The binder covers a patch of helices and strand on the insertion sequence ATP-binding protein y4pL from Magnetospirillum sp. SS-4, a surface that mixes hydrophobic side chains, exposed backbone and charged groups. All structures and outcomes here are computed, with nothing measured in an assay.

Target: MDAKISPQGVTIARDFTYRALRGLDRALFLKLGTCQWIRDHRHVILCGPTGIGKSWLACALGHKACREDISVLYQRVPRLFAALDLARGDGRYAKLLASLARPDLLILDDWGPQVMSADHRRDLMEIVEDRYGRGSLLITSQVPVNRWHEIVGDPTLADAILDRIVHAAYRIDLDGESMRKPQAGEELT

Starting 67-residue minibinder: MSEEFLKSEEFIETIAKIVDEVFGDKDLVSMKDVKKAVEMLQNEYPGLTEEEALESIHDFMYDNGLL

Co-folded model of the target and the binder:
């Protein structure tokens, strides 16, 4: 159900009309809205500057998936790590990690640019490992993927974590570079 | 709905009540709960589109550190 002109339509296609000028083509947006990537246990990575609509797009895709009876958690990364810190201190850590492993889709919004602590690096590894081959991730970040090893911080753990995410991911840059200001008449692909 | 209405004190207070009821003390945000909040908001304001409701709920939660 595309968000064409319908007043009750899902907003994904319409939102992308306003924000797709920042590098996301319409065909890819509609494909993501089918949720097949989640059923295939693929991932989505959304990179771009603050305020460009990454969080809204992630929320819209998560809402669409939920309407398709896909279980979805939507977590802003700094707040998630704060919750994990509290859970370590009050004995709820294993339960919280189990909750992160269960949904079909886990949205990790606003990752970076702060370098991860050793605890958070381990937390991320646990999350990725528990979901490997069985659960999808949607990650938003203002940091381009080629710099993610810098925010993980430990080269060995960075390789292990990123290898489990990136090779199975659709990578989307919302910075407008794929929509360069062309000569008149050039169309989006 | 008008942009003025979507920024009104009445509308924001209704969102705050719904978000508090649905999310309470939860550590994690499920999209099932977001969807419930959207439905509750649309029930309060039948002229509100799903897109308007979702964006309003999302923006409120983001702005108040609830995401």
């Amino acid at each position: 159900m595309d968000a064409k002109i319908s007043p009750q339509g899902v907003t994904i296609a319409r939102d992308f009309t306003y924000r797709a000028l920042r590098g996301l083509d319409r065909a890819l947006f509609l494909k993501l809205g089918t949720c097949q990537w989640i059923r295939d246990h693929r991932h989505v990575i959304l990179c771009g500057p603050t305020g460009i609509g990454k969080s809204w797009l992630a929320c819209a895709l998560g809402h669409k998936a939920c309407r398709e009876d896909i279980s979805v958690l939507y977590q802003r990364v700094p707040r998630l790590f704060a919750a994990l810190d509290l859970a370590r201190g009050d004995g709820r850590y294993a339960k919280l990690l189990a909750s992160l492993a269960r949904p079909d889709l886990l949205i990790l919004d606003d990752w970076g640019p702060q370098v991860m602590s050793a605890d958070h690096r381990r937390d991320l590894m646990e999350i990725v490992e528990d979901r490997y081959g069985r659960g999808s991730l949607l990650i938003t970040s203002q940091v381009p993927v080629n710099r993610w090893h810098e925010i993980v911080g430990d080269p060995t753990l960075a390789d292990a974590i990123l290898d489990r995410i990136v090779h199975a991911a659709y990578r989307i840059d919302l910075d407008g570079e794929s929509m360069r200001k062309p000569q008149a008449g050039e169309e989006l692909t | 709905m008008s942009e003025e209405f979507l920024k009104s004190e009445e509308f924001i207070e209704t969102i705050a009540k719904i978000v508090d009821e649905v999310f309470g003390d939860k550590d994690l945000v499920s999209m099932k709960d977001v969807k419930k909040a959207v439905e509750m908001l649309q029930n309060e304001y039948p002229g509100l589109t799903e897109e308007e409701a979702l964006e309003s709920i999302h923006d409120f939660m983001y702005d108040n550190g609830l995401l």

Mutated residues always belong to the binder. Each variant is compared with its parent, the best design so far.

What is L28A/E55P/L67M likely to do to binding? L28 lies against target L73, Q75, L96 and L100, E55 meets target R19 and W56, and L67 touches target Y74.

Result: Likely diminish it. The pose shifts, A28 only grazes the target, and P55 loses the salt bridge to R19, although M67 adds target C59. A smaller hydrophobic anchor and a proline within a helix are both plausible causes.

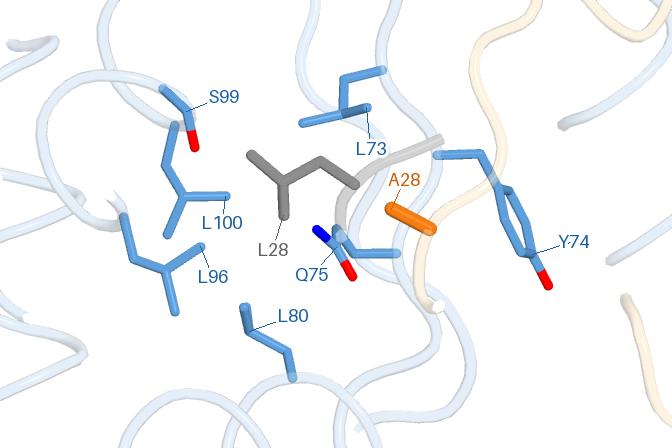
L28A near target L73, L96 and L100, with the old side chain gray, the new one orange and target residues blue. Throughout, dashed lines are the polar contacts of just the one model drawn; only those that persist from model to model count as bonds in the text.

How does L28I/S30H/M31Y compare with the parent? Beside L28, S30 skims target V72 and L73. M31 nestles among target C59, G62, H63, C66, V72 and Y74.

Result: It probably underperforms by far. No reliable pose emerges. Tyrosine may be too bulky for methionine's niche, but its effect can't be separated from the others.

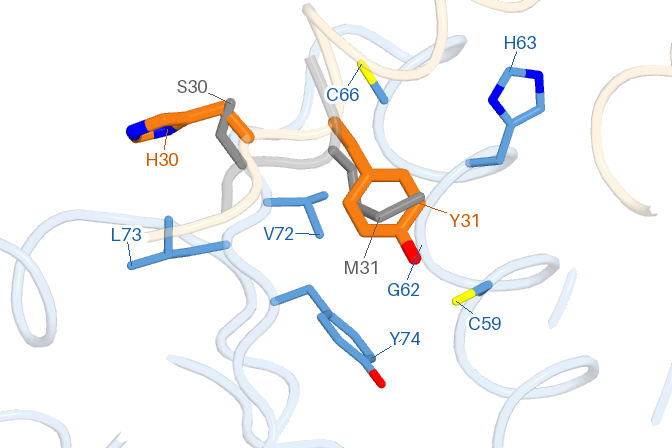
M31Y and S30H near target C66, V72, L73 and Y74.

Is E13K/E51V tolerated without loss of affinity? E13 has no lasting target contact, while E51 sits close to the like charge of target D15.

Result: Yes, and predicted affinity even improves, making this the new parent. V51 touches target I12 and D15, while K13 stays off the interface. Relief of charge repulsion is the likely reason, though K13 could contribute.

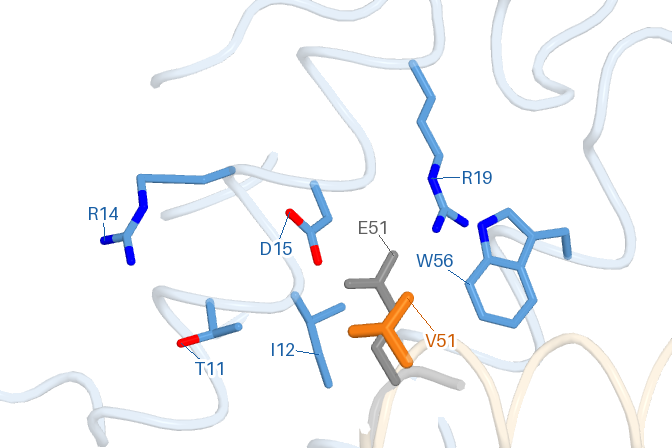
E51V near target I12 and D15.

Does binding survive I15V/E55Q intact? I15 is away from the interface. E55 rests on target W56 and pairs with target R19.

Result: Yes, predicted binding is about the same, and the parent stays. Q55 keeps the W56 contact without the salt bridge, suggesting that this ion pair adds little.

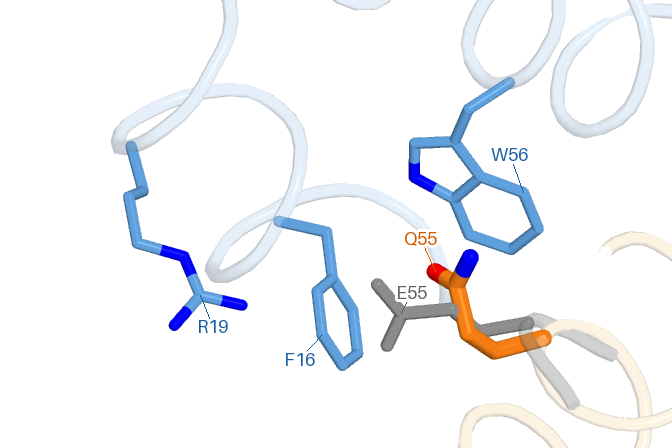
E55Q near target R19 and W56.

Is D27E/K35A worth pursuing for binding? D27 forms a salt bridge with target R92, and K35 leans on target C66 and R67.

Result: Not for binding, which is predicted to be essentially unchanged. The longer E27 keeps the bridge and reaches target A83, while A35 nearly leaves the surface. Either acid seems able to serve R92.

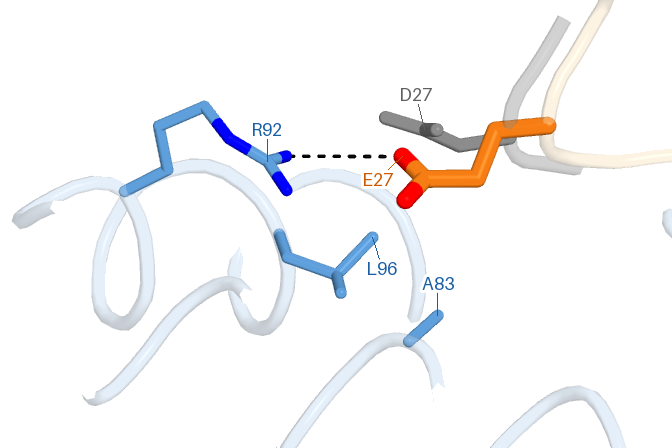
D27E near target A83 and R92.

Is L28Q/K32G/L54M an upgrade? L28 fills its hydrophobic patch, K32 brushes target C66, and L54 sits against target W56, C59 and H63.

Result: No, it's a large predicted downgrade, with no dependable pose. Polar glutamine may suit the leucine-rich patch poorly, and glycine may loosen the binder's helix.

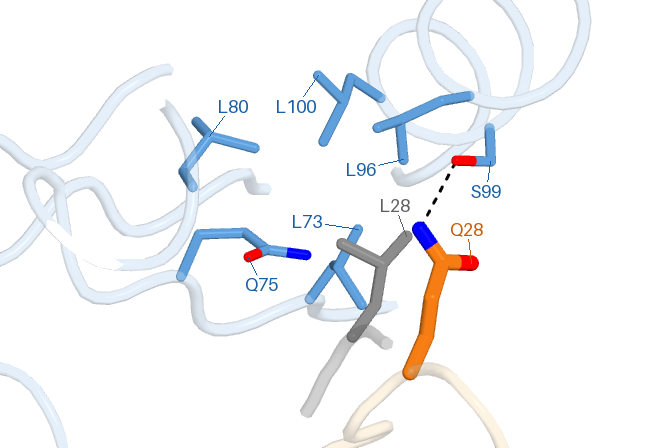
L28Q near target L73, L96 and L100.

What might L54I/L67Y do to binding? L54 contacts the target helix bearing W56, and the terminal L67 lies on target Y74 and R76.

Result: Likely diminish it greatly. The binder shifts, and neither new residue holds a steady contact. Isoleucine branches closer to the backbone and tyrosine is larger, so either could spoil the fit.

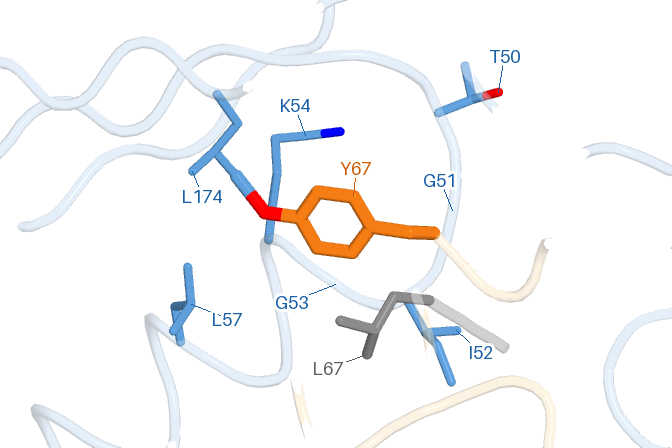
L67Y near target G51, I52 and K54, with the old binder laid onto the new pose.

How does M31L/D59E/L67Y measure up? M31 sits between the target's helix and strand, L67 lies on target Y74 and R76, and D59 has no regular partner.

Result: It probably falls far below the parent, and no convincing pose appears. L67Y again accompanies a large loss, but branched leucine may also fit poorly where flexible methionine sat.

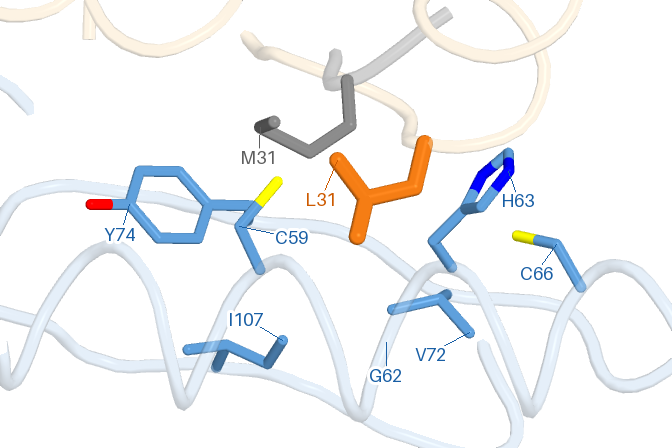
M31L near target C59, H63, V72 and Y74.

Is L28I/K32E tolerated? L28 spans target L73, Q75, L96 and L100, while K32 only skims target C66.

Result: No, much of the predicted affinity is lost. E32 gains contact with C66, but I28 retains only L73. The neighboring D27 loses its bridge to target R92, and V29 its hydrogen bond to target Q75. Leucine's shape may position this whole loop, though K32E could share the blame.

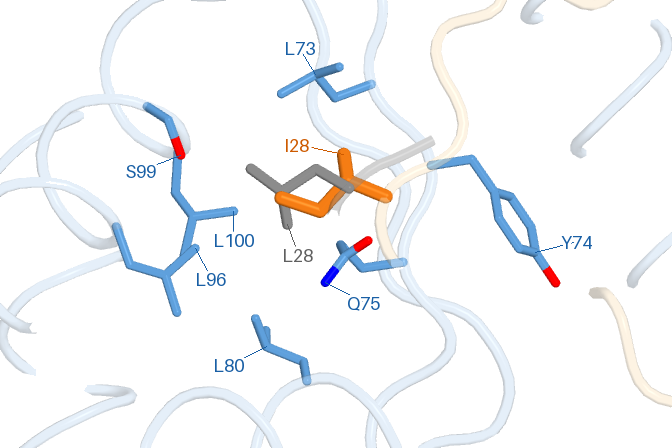
L28I near target L73, Q75, L96 and L100.

Does binding survive E55Q/D59K/D63N? E55 contacts target R19 and W56, while neither aspartate consistently touches the target.

Result: Yes, and it is predicted to improve, so this becomes the parent. Q55 stays on W56, K59 reaches target I52 and T189, and N63 remains free. E55Q appeared earlier in a neutral variant, so the lysine's contacts or the reduced negative charge seem likelier explanations.

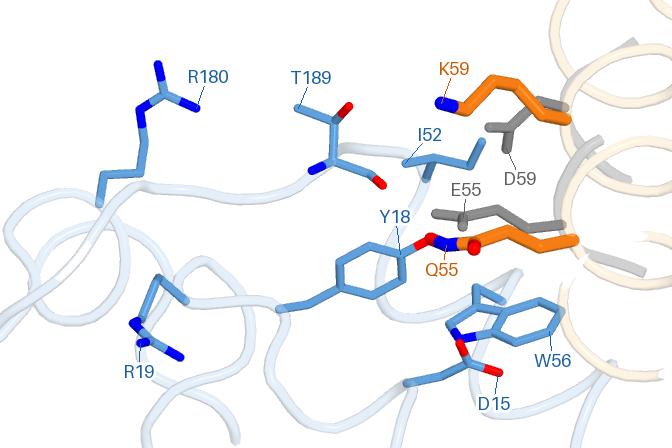
E55Q and D59K near target I52, W56 and T189.

Is F23Q/E39K worth pursuing? Neither F23 nor E39 makes a stable target contact.

Result: No, it is predicted to bind far worse. The new residues also stay clear of the target, yet the pose moves, D27 loses target R92, and L28 loses target L73 and Q75. Phenylalanine may support the binder's own fold, an inference these contacts can't confirm.

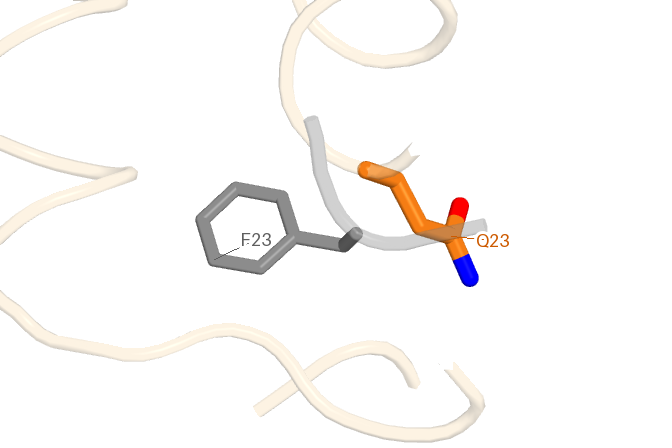
F23Q, with no target residue close enough to draw.

Is L28K/V51E/Y62I an upgrade? L28 occupies its usual patch and V51 touches target D15. Y62 lies on target I52 and S55 and hydrogen-bonds to the backbone of target G51.

Result: No, it's a predicted downgrade. The binder docks differently, with K28 pairing with target D109 and D110, E51 with target K64, and I62 hardly engaged. The new salt bridges apparently don't make up for the original fit.

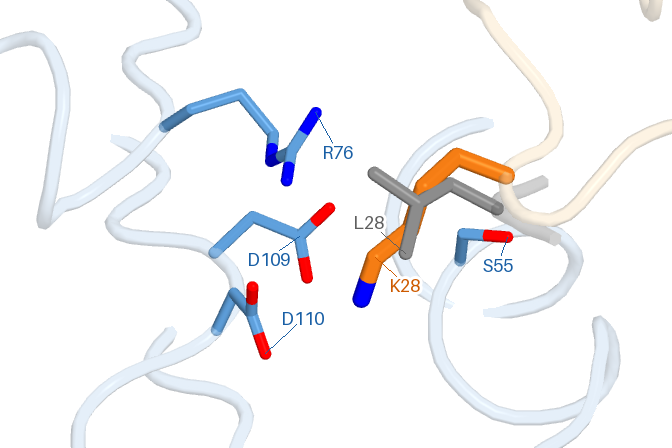
L28K near target D109 and D110, with the old binder laid onto the new pose.

What is T14V/K35A likely to do? T14 lies off the interface, and K35 touches target C66.

Result: Likely nothing. V14 finds no partner, and A35 just brushes target H63 and C66. This is another neutral variant carrying K35A, so the lysine looks dispensable.

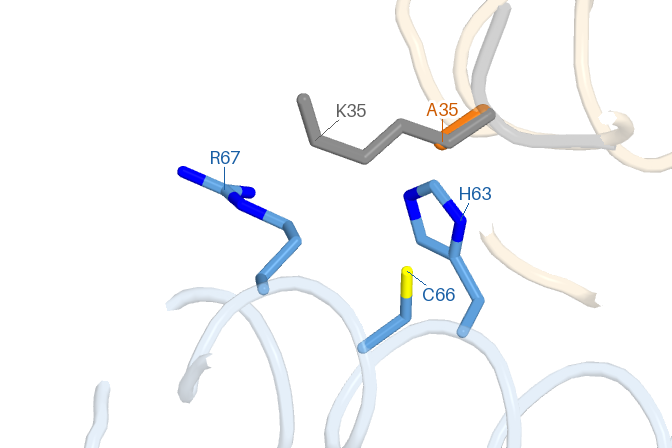
K35A near target H63 and C66.

How does K26H/S30F/H58A compare? K26 has no steady partner and S30 skims the target strand. H58 contacts target I52, S55, W56 and C59, hydrogen-bonding to S55.

Result: It probably underperforms by a wide margin. H26 stays free and F30 gains target L73, but A58 keeps only W56, and the binder's L28, V29 and M31 all lose contacts. Removing histidine's ring may leave a gap, or F30 may displace the loop.

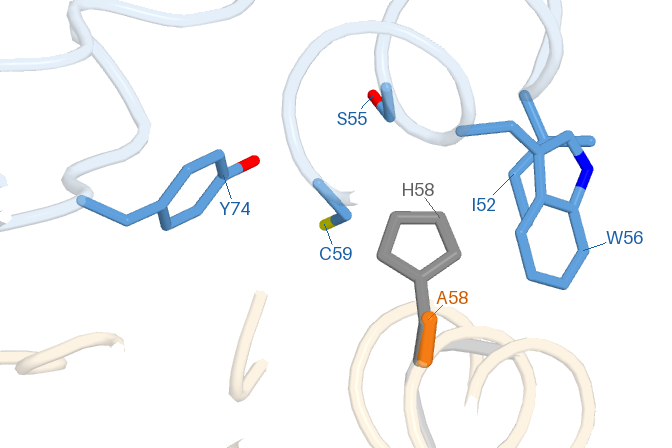
H58A near target S55, W56 and C59.

Is Q55E/L66K tolerated? Q55 rests on target W56, and L66 only grazes target R79.

Result: Yes, and predicted affinity rises, giving a new parent. E55 stays on W56 without regaining its salt bridge. K66 hydrogen-bonds through its backbone to R79, and the binder's Y62 now bonds to target D110. A better-seated tail may explain the gain, though neither mutation was tried alone.

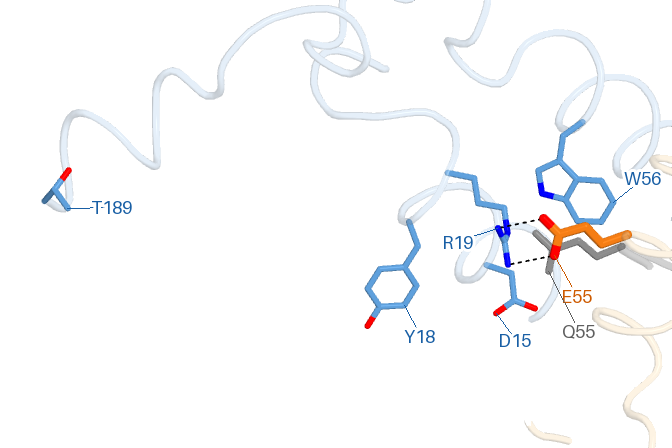
Q55E near target R19 and W56.

Does binding survive L28D/V29L/E50S? Next to L28, V29 makes backbone hydrogen bonds with target Y74 and Q75. E50 touches target H63 and pairs with target R67.

Result: No, predicted binding weakens sharply, leaving no trustworthy pose. Placing a charge on a hydrophobic patch is probably costly, and removing the R67 bridge may add to it.

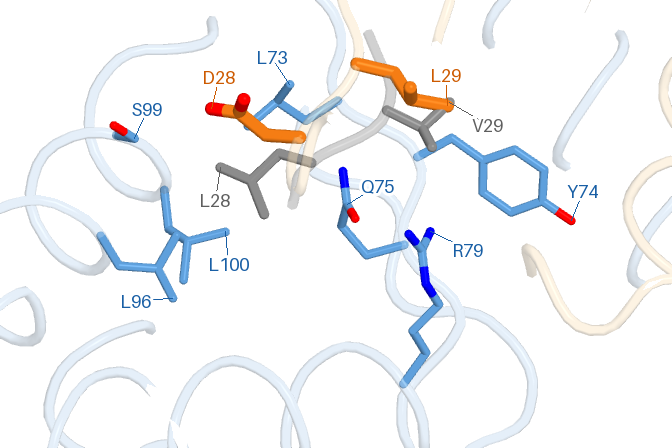
L28D and V29L near target L73, Y74 and L96, with the variant laid onto the parent's pose.

Is V51S/L67R worth pursuing? V51 lightly touches target I12 and W56. L67 lies on target Y74 and R76, pairing backbones with R76.

Result: No, it is predicted to bind far worse. S51 touches target D15, but R67 on the binder scarcely reaches the target, and the binder's M31 and H58 lose interactions with Y74. Trading a hydrophobic side chain for a positive one beside target R76 may unseat the tail.

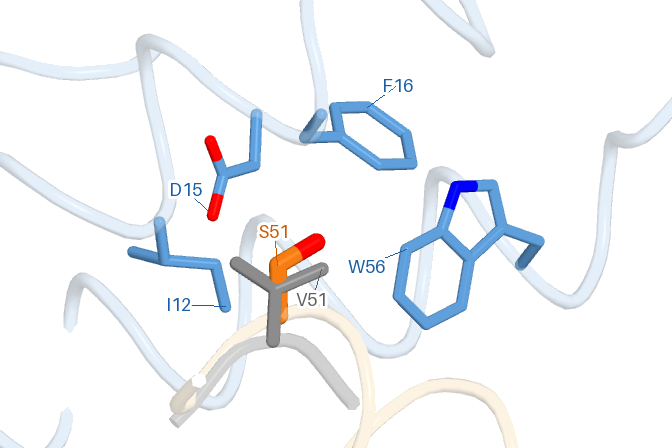
V51S near target I12, D15 and W56.

The best design is the Q55E/L66K variant, which carries E13K/E51V/D59K/D63N/L66K relative to the start. It has a confidently modelled interface and is predicted to bind far better than the starting design.

Final sequence: MSEEFLKSEEFIKTIAKIVDEVFGDKDLVSMKDVKKAVEMLQNEYPGLTEVEALESIHKFMYNNGKL

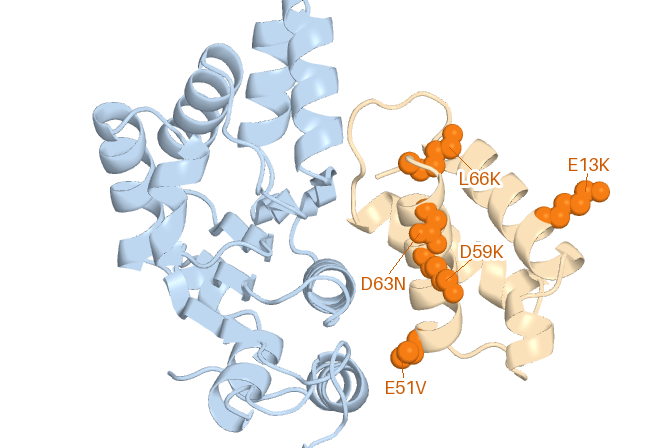
The final complex, with the target pale blue, the binder pale orange and side chains that differ from the start as orange spheres.

The predictions favor a binder that follows the target's strand, with backbone hydrogen bonds from V29 to target Y74, M31 to target V72, and L67 to target R76. They favor leucine at 28, against target L73, L96 and L100, and at 67, against target Y74. Every variant replacing either fared worse, though always alongside other mutations. Flexible M31, hydrophobic L54 and the hydrogen-bonding rings of H58 and Y62 also look worth keeping.

Around that core, the predictions favor an acid at 27 facing target R92, E50 facing target R67, and lysines at 59 and 66, while positions 35 and 55 allow some freedom. They argue against an acid at 51 near target D15, polar or charged replacements for the anchoring leucines, and assuming that a residue such as F23 is expendable because it doesn't touch the target.